Side-chain changes in a minibinder against 2'-5' RNA ligase

The target is 2'-5' RNA ligase: MELVCSPGLEVAVRAVWGRLAAAGLPSLARNIHPTNRPHLTLAAVDEFPPGVEHRLTDLFETALPVPVTLDRVVVLDGSAPLVWLVRPTPALTALHAAVWDVLAEADGHRPWHAPDAWVPHLSLALRFRNADLRVARAVAGGQRPTGDFDAARSYDGTDRTVTPLTRRG

The starting design is an 80-residue minibinder: GLLVLDTKTFKYYDPKDKKEYTVDIDIDIYYDEDTKLYDIYVSVYMEEKGDLGEIFLKAKTLELAKELADFYADLIKKMF

Predicted starting complex, target first:
Amino acid sequence: MELVCSPGLEVAVRAVWGRLAAAGLPSLARNIHPTNRPHLTLAAVDEFPPGVEHRLTDLFETALPVPVTLDRVVVLDGSAPLVWLVRPTPALTALHAAVWDVLAEADGHRPWHAPDAWVPHLSLALRFRNADLRVARAVAGGQRPTGDFDAARSYDGTDRTVTPLTRRG
Amino acid sequence: GLLVLDTKTFKYYDPKDKKEYTVDIDIDIYYDEDTKLYDIYVSVYMEEKGDLGEIFLKAKTLELAKELADFYADLIKKMF
């Protein structure tokens, strides 16, 4: 389950994806699937229990938009994604905790999406080498664009489909 | 992989702008398996102004890397 960016912020993140690709680095710009968009992952579960989708839609109608505060570009542990960190502001943290509570009875929770473990971010590339991080930071540039998370969606990786969880989308 | 992710935040009053800004000194430390050294980034971001600079260092031990990061963070803060 994912938040997507307001139009200006989405353009800015895609521009970073484009600059990474133009520099010969790994980039999500190379994923041409129509569902590929800049996004922040709130949680992942195997499937929604009955009524959860409606409860999430009601939650997002009230809680969005949420301002985005970008941090620096890093490579995270594990699968080594290159990411733009998102600061866990009170509004974003509260929304994440509320989503976690709505999903409490679902199966397939990831431990790294729990409120005390969650590192909010926008992915820029997958399987990124630490040795390239200096170049990646230079390519991302010194400004941090502003915007909002203004819509939510559910992504099903098995059939690569999205289901909107907000009226906008 | 990423071993240290830290931010030291303070307020700076710019007398030219007559305005207070938030300044972040960002520290991240990685272990590079190829060189067997610790890669240290100490960077400075100022509200509305953007990135002001970045220091990149290498150290042989994590303990030294943390000491260097803190030393340069403190030095940068004193320059404000």
């Amino acid at each position: 389950m994912e938040l997507v960016c307001s139009p200006g912020l989405e353009v800015a993140v895609r521009a970073v994806w484009g600059r990474l690709a133009a520099a010969g680095l790994p980039s999500l710009a190379r994923n041409i699937h129509p569902t590929n968009r800049p996004h922040l992952t709130l949680a992942a579960v195997d499937e929604f229990p009955p009524g959860v989708e409606h409860r999430l839609t009601d939650l997002f109608e009230t809680a969005l938009p949420v301002p985005v505060t970008l941090d620096r570009v890093v490579v995270l542990d594990g699968s080594a994604p290159l990411v733009w960190l998102v600061r866990p502001t009170p509004a974003l943290t509260a929304l994440h905790a509320a989503v976690w509570d709505v999903l409490a009875e679902a199966d397939g929770h990831r431990p790294w999406h729990a409120p005390d473990a969650w590192v909010p971010h926008l992915s820029l590339a997958l399987r990124f080498r630490n040795a390239d991080l200096r170049v990646a930071r230079a390519v991302a540039g010194g400004q941090r664009p502003t915007g909002d998370f203004d819509a939510a969606r559910s992504y099903d990786g098995t059939d690569r489909t999205v289901t909107p969880l907000t009226r906008r989308g | 992989g990423l071993l240290v992710l830290d931010t030291k935040t303070f307020k700076y009053y710019d007398p030219k702008d007559k305005k207070e800004y938030t300044v972040d000194i960002d520290i991240d430390i990685y272990y590079d398996e190829d060189t067997k050294l610790y890669d240290i980034y100490v960077s400075v971001y100022m509200e509305e102004k953007g990135d002001l600079g970045e220091i990149f260092l290498k150290a042989k031990t994590l303990e030294l890397a943390k000491e260097l990061a803190d030393f340069y963070a403190d030095l940068i803060k004193k320059m404000f």

All structures and effects are computed rather than measured, with each effect drawn from a comparison of predicted interfaces.

The first variant combines Y30H and M46I and ranks higher than the starting design. On binder strand 2, Y30 hydrogen-bonds to the backbone of target V75 and lies against V75 and L133. The smaller H30 rests on target V74 and L133, and binder D32 now reaches target N130. Position 46 has no persistent contact in either form, so the histidine is the likelier contributor. Both changes are kept, and this design becomes the template for subsequent changes.

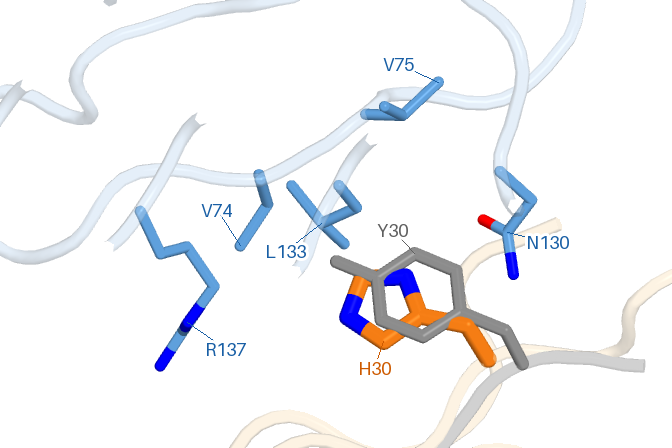
Y30H with target V74, V75, N130, L133 and R137; the old side chain is gray, the new one orange and the target residues blue. In every panel, a dashed line is a polar contact in that particular model; the text goes by what most predictions agree on, which may be fewer bonds.

D28Y with H30L is predicted to be strongly deleterious. In the template, D28 on strand 2 forms salt bridges with target R72 and R137. The variant cannot be placed reliably on the target, plausibly because tyrosine offers these arginines no counter-charge, although the leucine may also contribute.

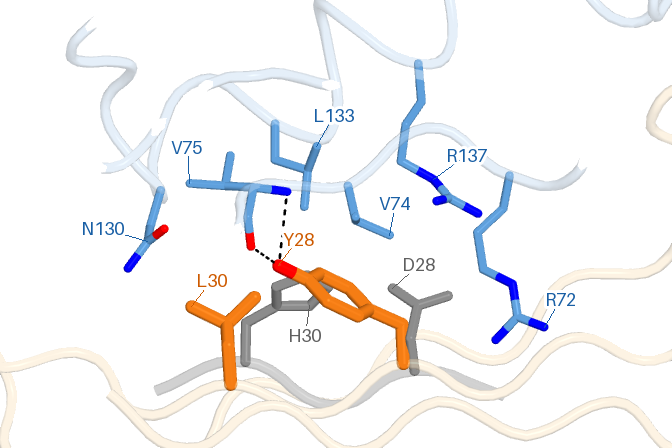
D28Y and H30L with target R72, V74, V75, N130, L133 and R137.

The variant carrying D24Y and D28E ranks far lower, and its binding mode is uncertain. Glutamate keeps the charge at position 28, but its extra methylene may misalign the carboxylate. The tyrosine also removes a strand 2 acid that pairs with target R87 in the template.

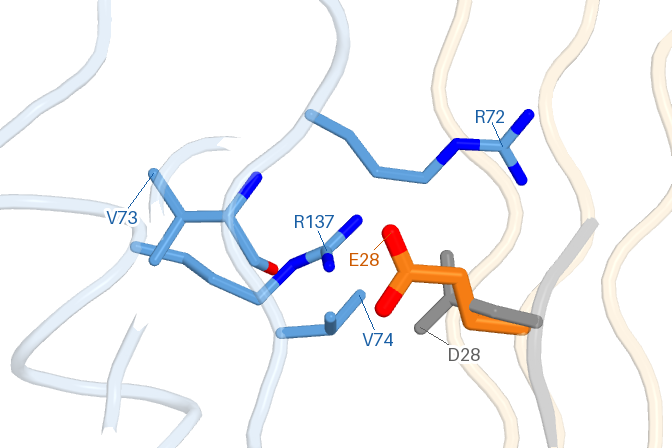
D28E, overlaid on the template pose, with target R72, V73, V74 and R137.

Together, D39L and Y41T on strand 3 are expected to reduce affinity greatly. Binder Y41 lies across target L133, R134 and R137 and hydrogen-bonds to the R134 backbone, whereas threonine reaches only R137. The salt bridges from binder D28 to target R72 and from binder E54 to target R137 also disappear. New contacts of binder L39 with target N130 and binder H30 with target V75 apparently cannot compensate.

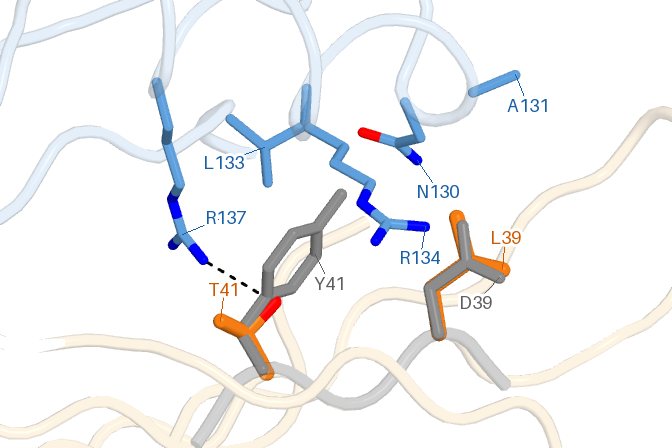
Y41T and D39L with target N130, A131, L133, R134 and R137.

Pairing D28G with K49S lowers the ranking sharply and leaves no well-defined complex. Binder K49 only grazes target Q143, so removal of the D28 carboxylate is the more probable cause. Glycine may also loosen the strand.

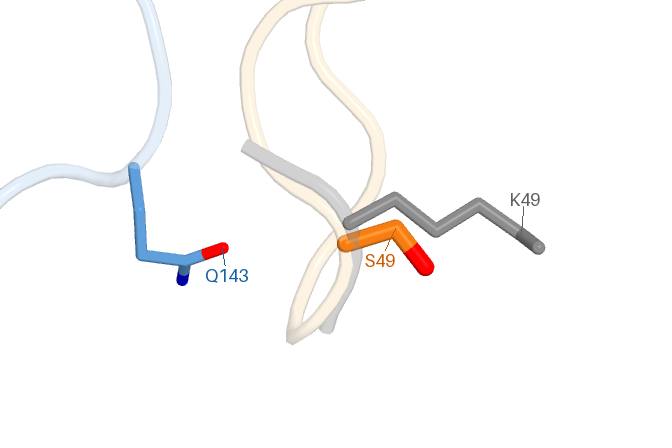
K49S, overlaid on the template pose, with target Q143.

H30S plus D39N ranks far below the template. Neither new residue keeps a stable contact, and binder D32 loses its hold on target N130. Serine is probably too small to cover the hydrophobic surface of target V74 and L133.

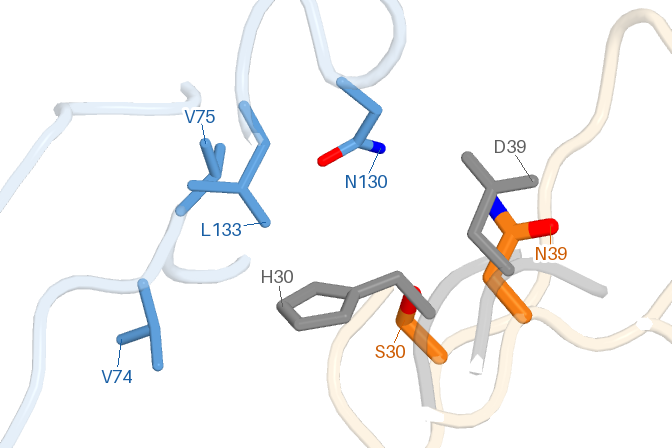
H30S and D39N with target V74, V75, N130 and L133.

For D28W with S43Q, the predicted effect is strongly deleterious, and no dependable pose emerges. A bulky neutral ring replaces the acid between target R72 and R137, which would remove both salt bridges. Glutamine may add crowding where binder S43, on strand 3, just brushes R137.

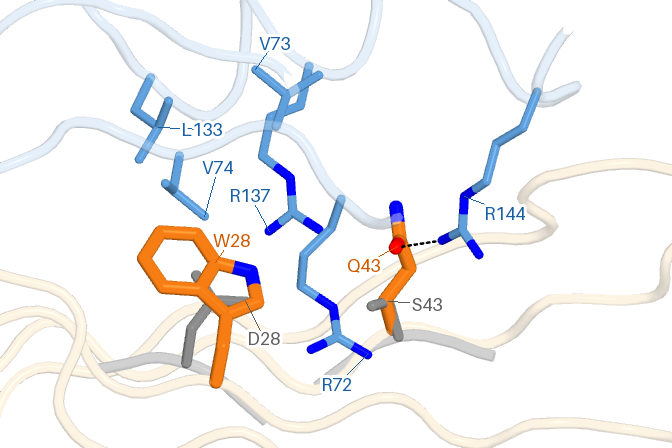
D28W and S43Q with target R72, V73, V74, L133, R137 and R144.

The D6A and F56Q variant ranks lower. Position 6 on strand 1 keeps its backbone hydrogen bond to target R72, and position 56 on strand 4 still lies against target R134. The contacts therefore do not explain the decline, although an aromatic ring may suit the arginine better than an amide does.

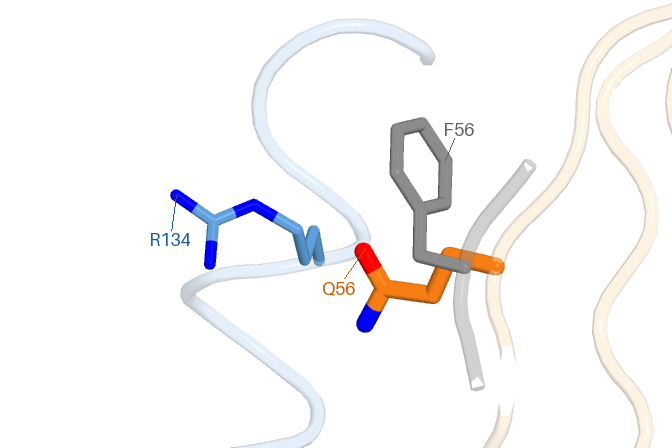
F56Q with target R134.

Combining the reversion H30Y with K49I is expected to reduce affinity. The tyrosine regains its hydrogen bond to the target V75 backbone, and binder I49 makes a backbone hydrogen bond to target Q143, but binder D32 leaves target N130. This agrees with the first variant in suggesting a preference for histidine, though neither comparison isolates position 30.

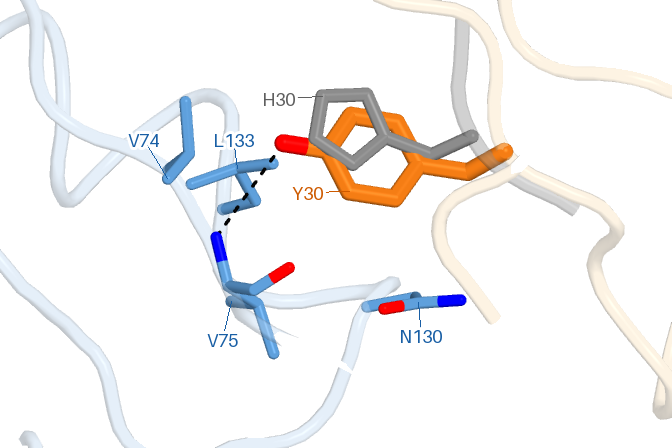
H30Y with target V74, V75, N130 and L133.

With D28Y and Y41N, the design ranks far lower and has no credible placement on the target. The pair removes both an acid and an aromatic ring that engage target R137, probably undermining the center of the interface.

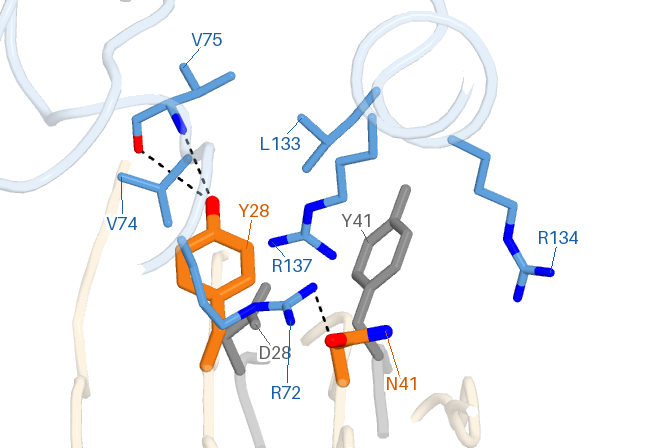
D28Y and Y41N with target R72, V74, V75, L133, R134 and R137.

L5R with D26E is predicted to be highly deleterious, and the geometry of the complex is unresolved. In the template, L5 on strand 1 sits against target R72 and L85, while D26 on strand 2 pairs with target R72 and R144. An arginine at position 5 may repel R72, and a longer acid at 26 may fit poorly beside target D71.

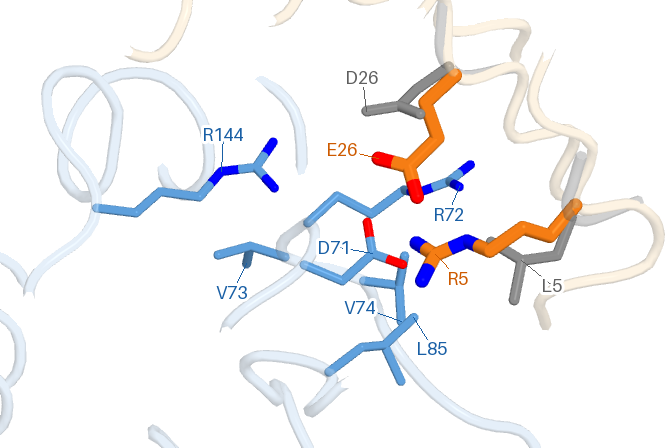
D26E and L5R, overlaid on the template pose, with target D71, R72, V73, V74, L85 and R144.

Introducing D6Y and D39H puts the design far below the template, without a trustworthy pose. The original contacts explain little, being a backbone hydrogen bond from binder D6 to target R72 and a marginal approach of binder D39 to target N130. Losing two acids may weaken attraction to this arginine-rich site.

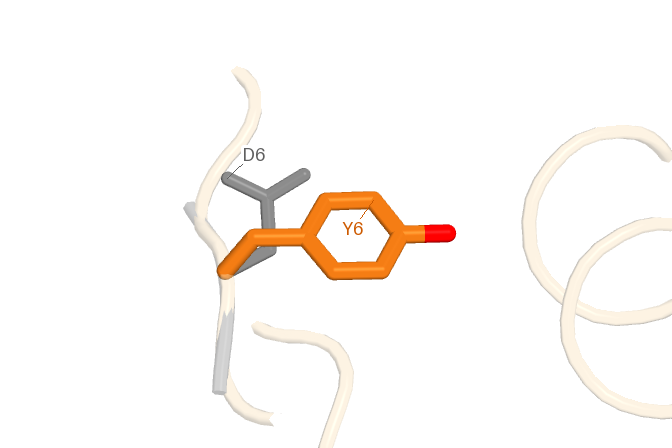
D6Y, overlaid on the template pose, with no target residue near enough to draw.

D6A together with D51K is expected to reduce affinity markedly, and the binder's position becomes uncertain. In the template, D51 on strand 4 makes a backbone-to-backbone hydrogen bond with target G142 and a salt bridge with target R144. Lysine would bring a like charge toward that arginine, although a contribution from D6A cannot be excluded.

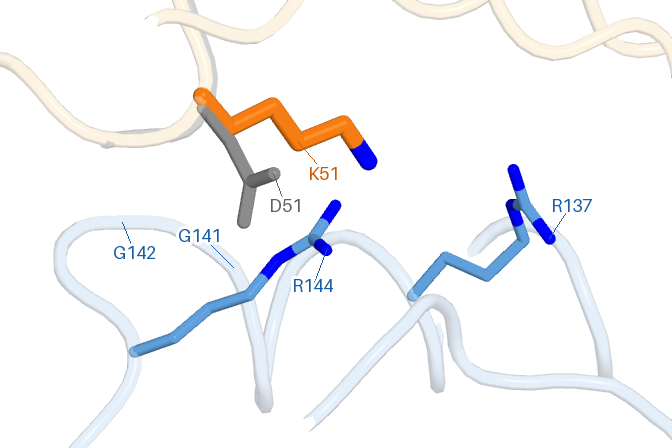
D51K, overlaid on the template pose, with target R137, G141, G142 and R144.

The variant with Y45D and E47H ranks lower. On strand 3, Y45 leans on target R144, and its replacement adds salt bridges to target R87 and R144, while H47 in a binder loop hydrogen-bonds to R87. However, binder D51 separates from target G142, as does binder D32 from target N130. These losses appear to outweigh the new charge pairs.

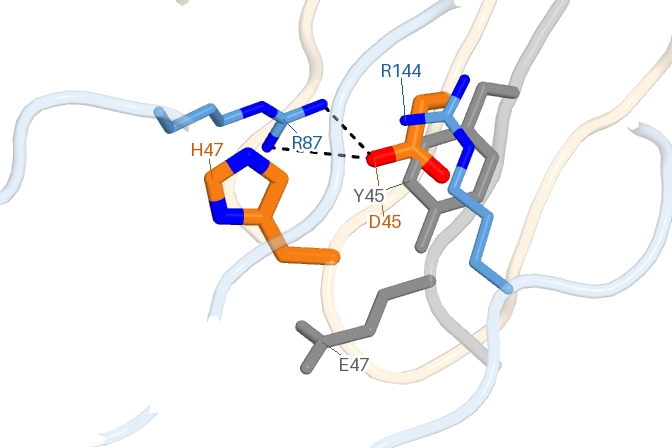
Y45D and E47H with target R87 and R144.

L3V with E33K is predicted to be beneficial. Neither position 3 on strand 1 nor position 33 in a loop contacts the target persistently, before or after, so the effect is presumably indirect. Binder L2 trades a backbone hydrogen bond to target D77 for backbone pairing with target V75 and contact with L76, which may seat the strand better. Both changes enter the template.

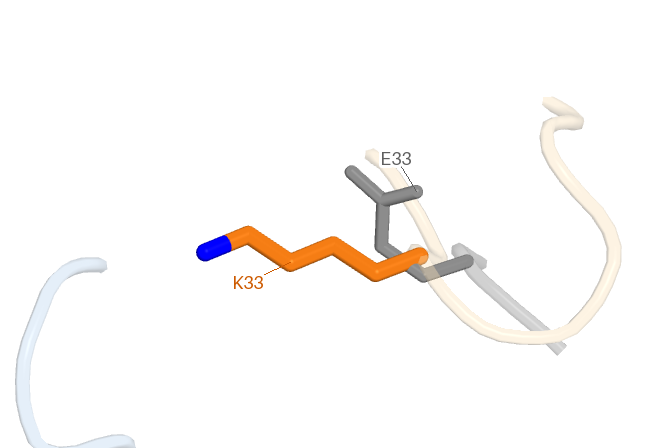
E33K, with no target residue near enough to draw.

G1Y and D51N are jointly expected to enhance affinity. Where the terminal glycine only skims the target, binder Y1 rests against target D77 and makes a backbone hydrogen bond to target N130, which also gains a hydrogen bond from binder D39. Binder N51 gives up the salt bridge to target R144 but keeps its backbone pairing with target G142, suggesting that a negative charge is dispensable here. Both changes are carried forward.

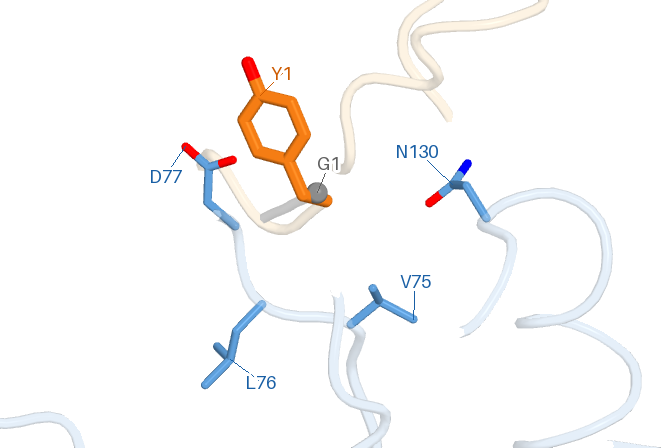
G1Y with target V75, L76, D77 and N130.

Against this template, D26Q with Y41E ranks far lower and yields no reliable complex. Glutamine cannot keep the salt bridge from position 26 to target R144. Glutamate at 41 complements the nearby arginines in charge, but probably cannot replace the broad surface of the ring.

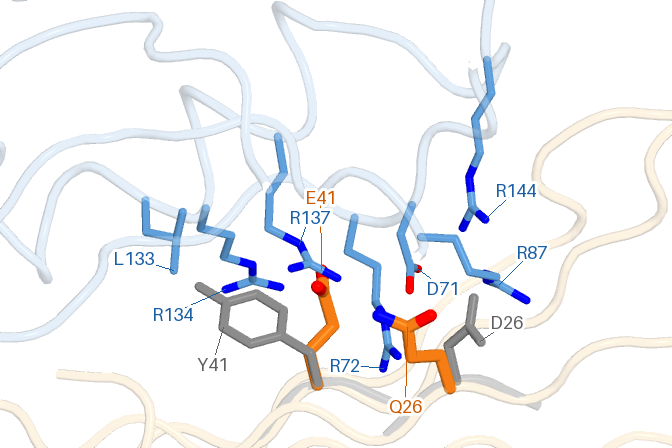
D26Q and Y41E, overlaid on the template pose, with target D71, R72, R87, L133, R134, R137 and R144.

H30V with Y41Q is predicted to be strongly deleterious, again with an undetermined binding mode. The changes remove two binder rings that share target L133, and this likely leaves the hydrophobic patch poorly covered.

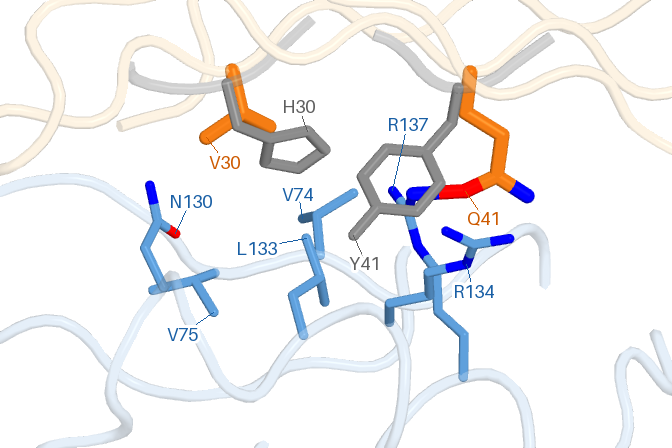
Y41Q and H30V with target V74, V75, N130, L133, R134 and R137.

The best design carries G1Y, L3V, Y30H, E33K, M46I and D51N, has a confidently predicted interface, and ranks far higher than the start: YLVVLDTKTFKYYDPKDKKEYTVDIDIDIHYDKDTKLYDIYVSVYIEEKGNLGEIFLKAKTLELAKELADFYADLIKKMF

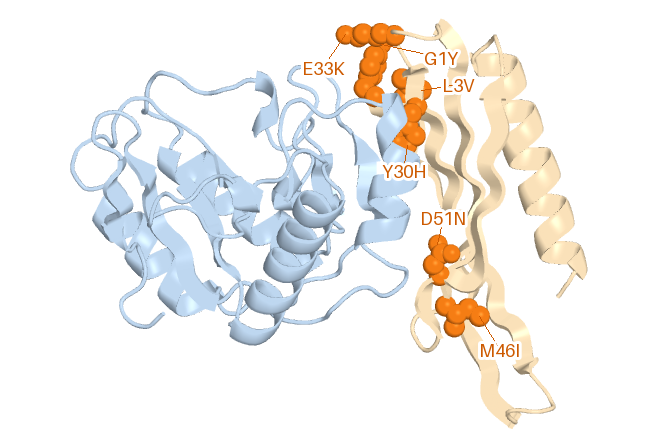
The final complex, with the target pale blue, the binder pale orange and the side chains that differ from the start as orange spheres.

Overall, the predictions favor a binder that meets the target's arginines with short acids and covers the adjoining surface with rings. Because changes come in pairs, preferences at single positions remain inferences. Aspartate is favored at binder position 28, between target R72 and R137, and at 26, beside target R144. Tyrosine is favored at 41, across target L133, R134 and R137, and histidine at 30, over target V74 and L133. Binder L5, Y45 and F56 add nonpolar contact along target R72, R144 and R134, respectively.

At the edges, the higher-ranking designs pair the backbone of binder L2 with target V75 and that of binder position 51, as aspartate or asparagine, with target G142, and the best also places binder Y1 against target D77. The predictions disfavor replacing binder D28, even with glutamate, removing the rings at 30 or 41, and placing positive charge at 5 or 51. They also argue against adding salt bridges at the expense of existing backbone pairing.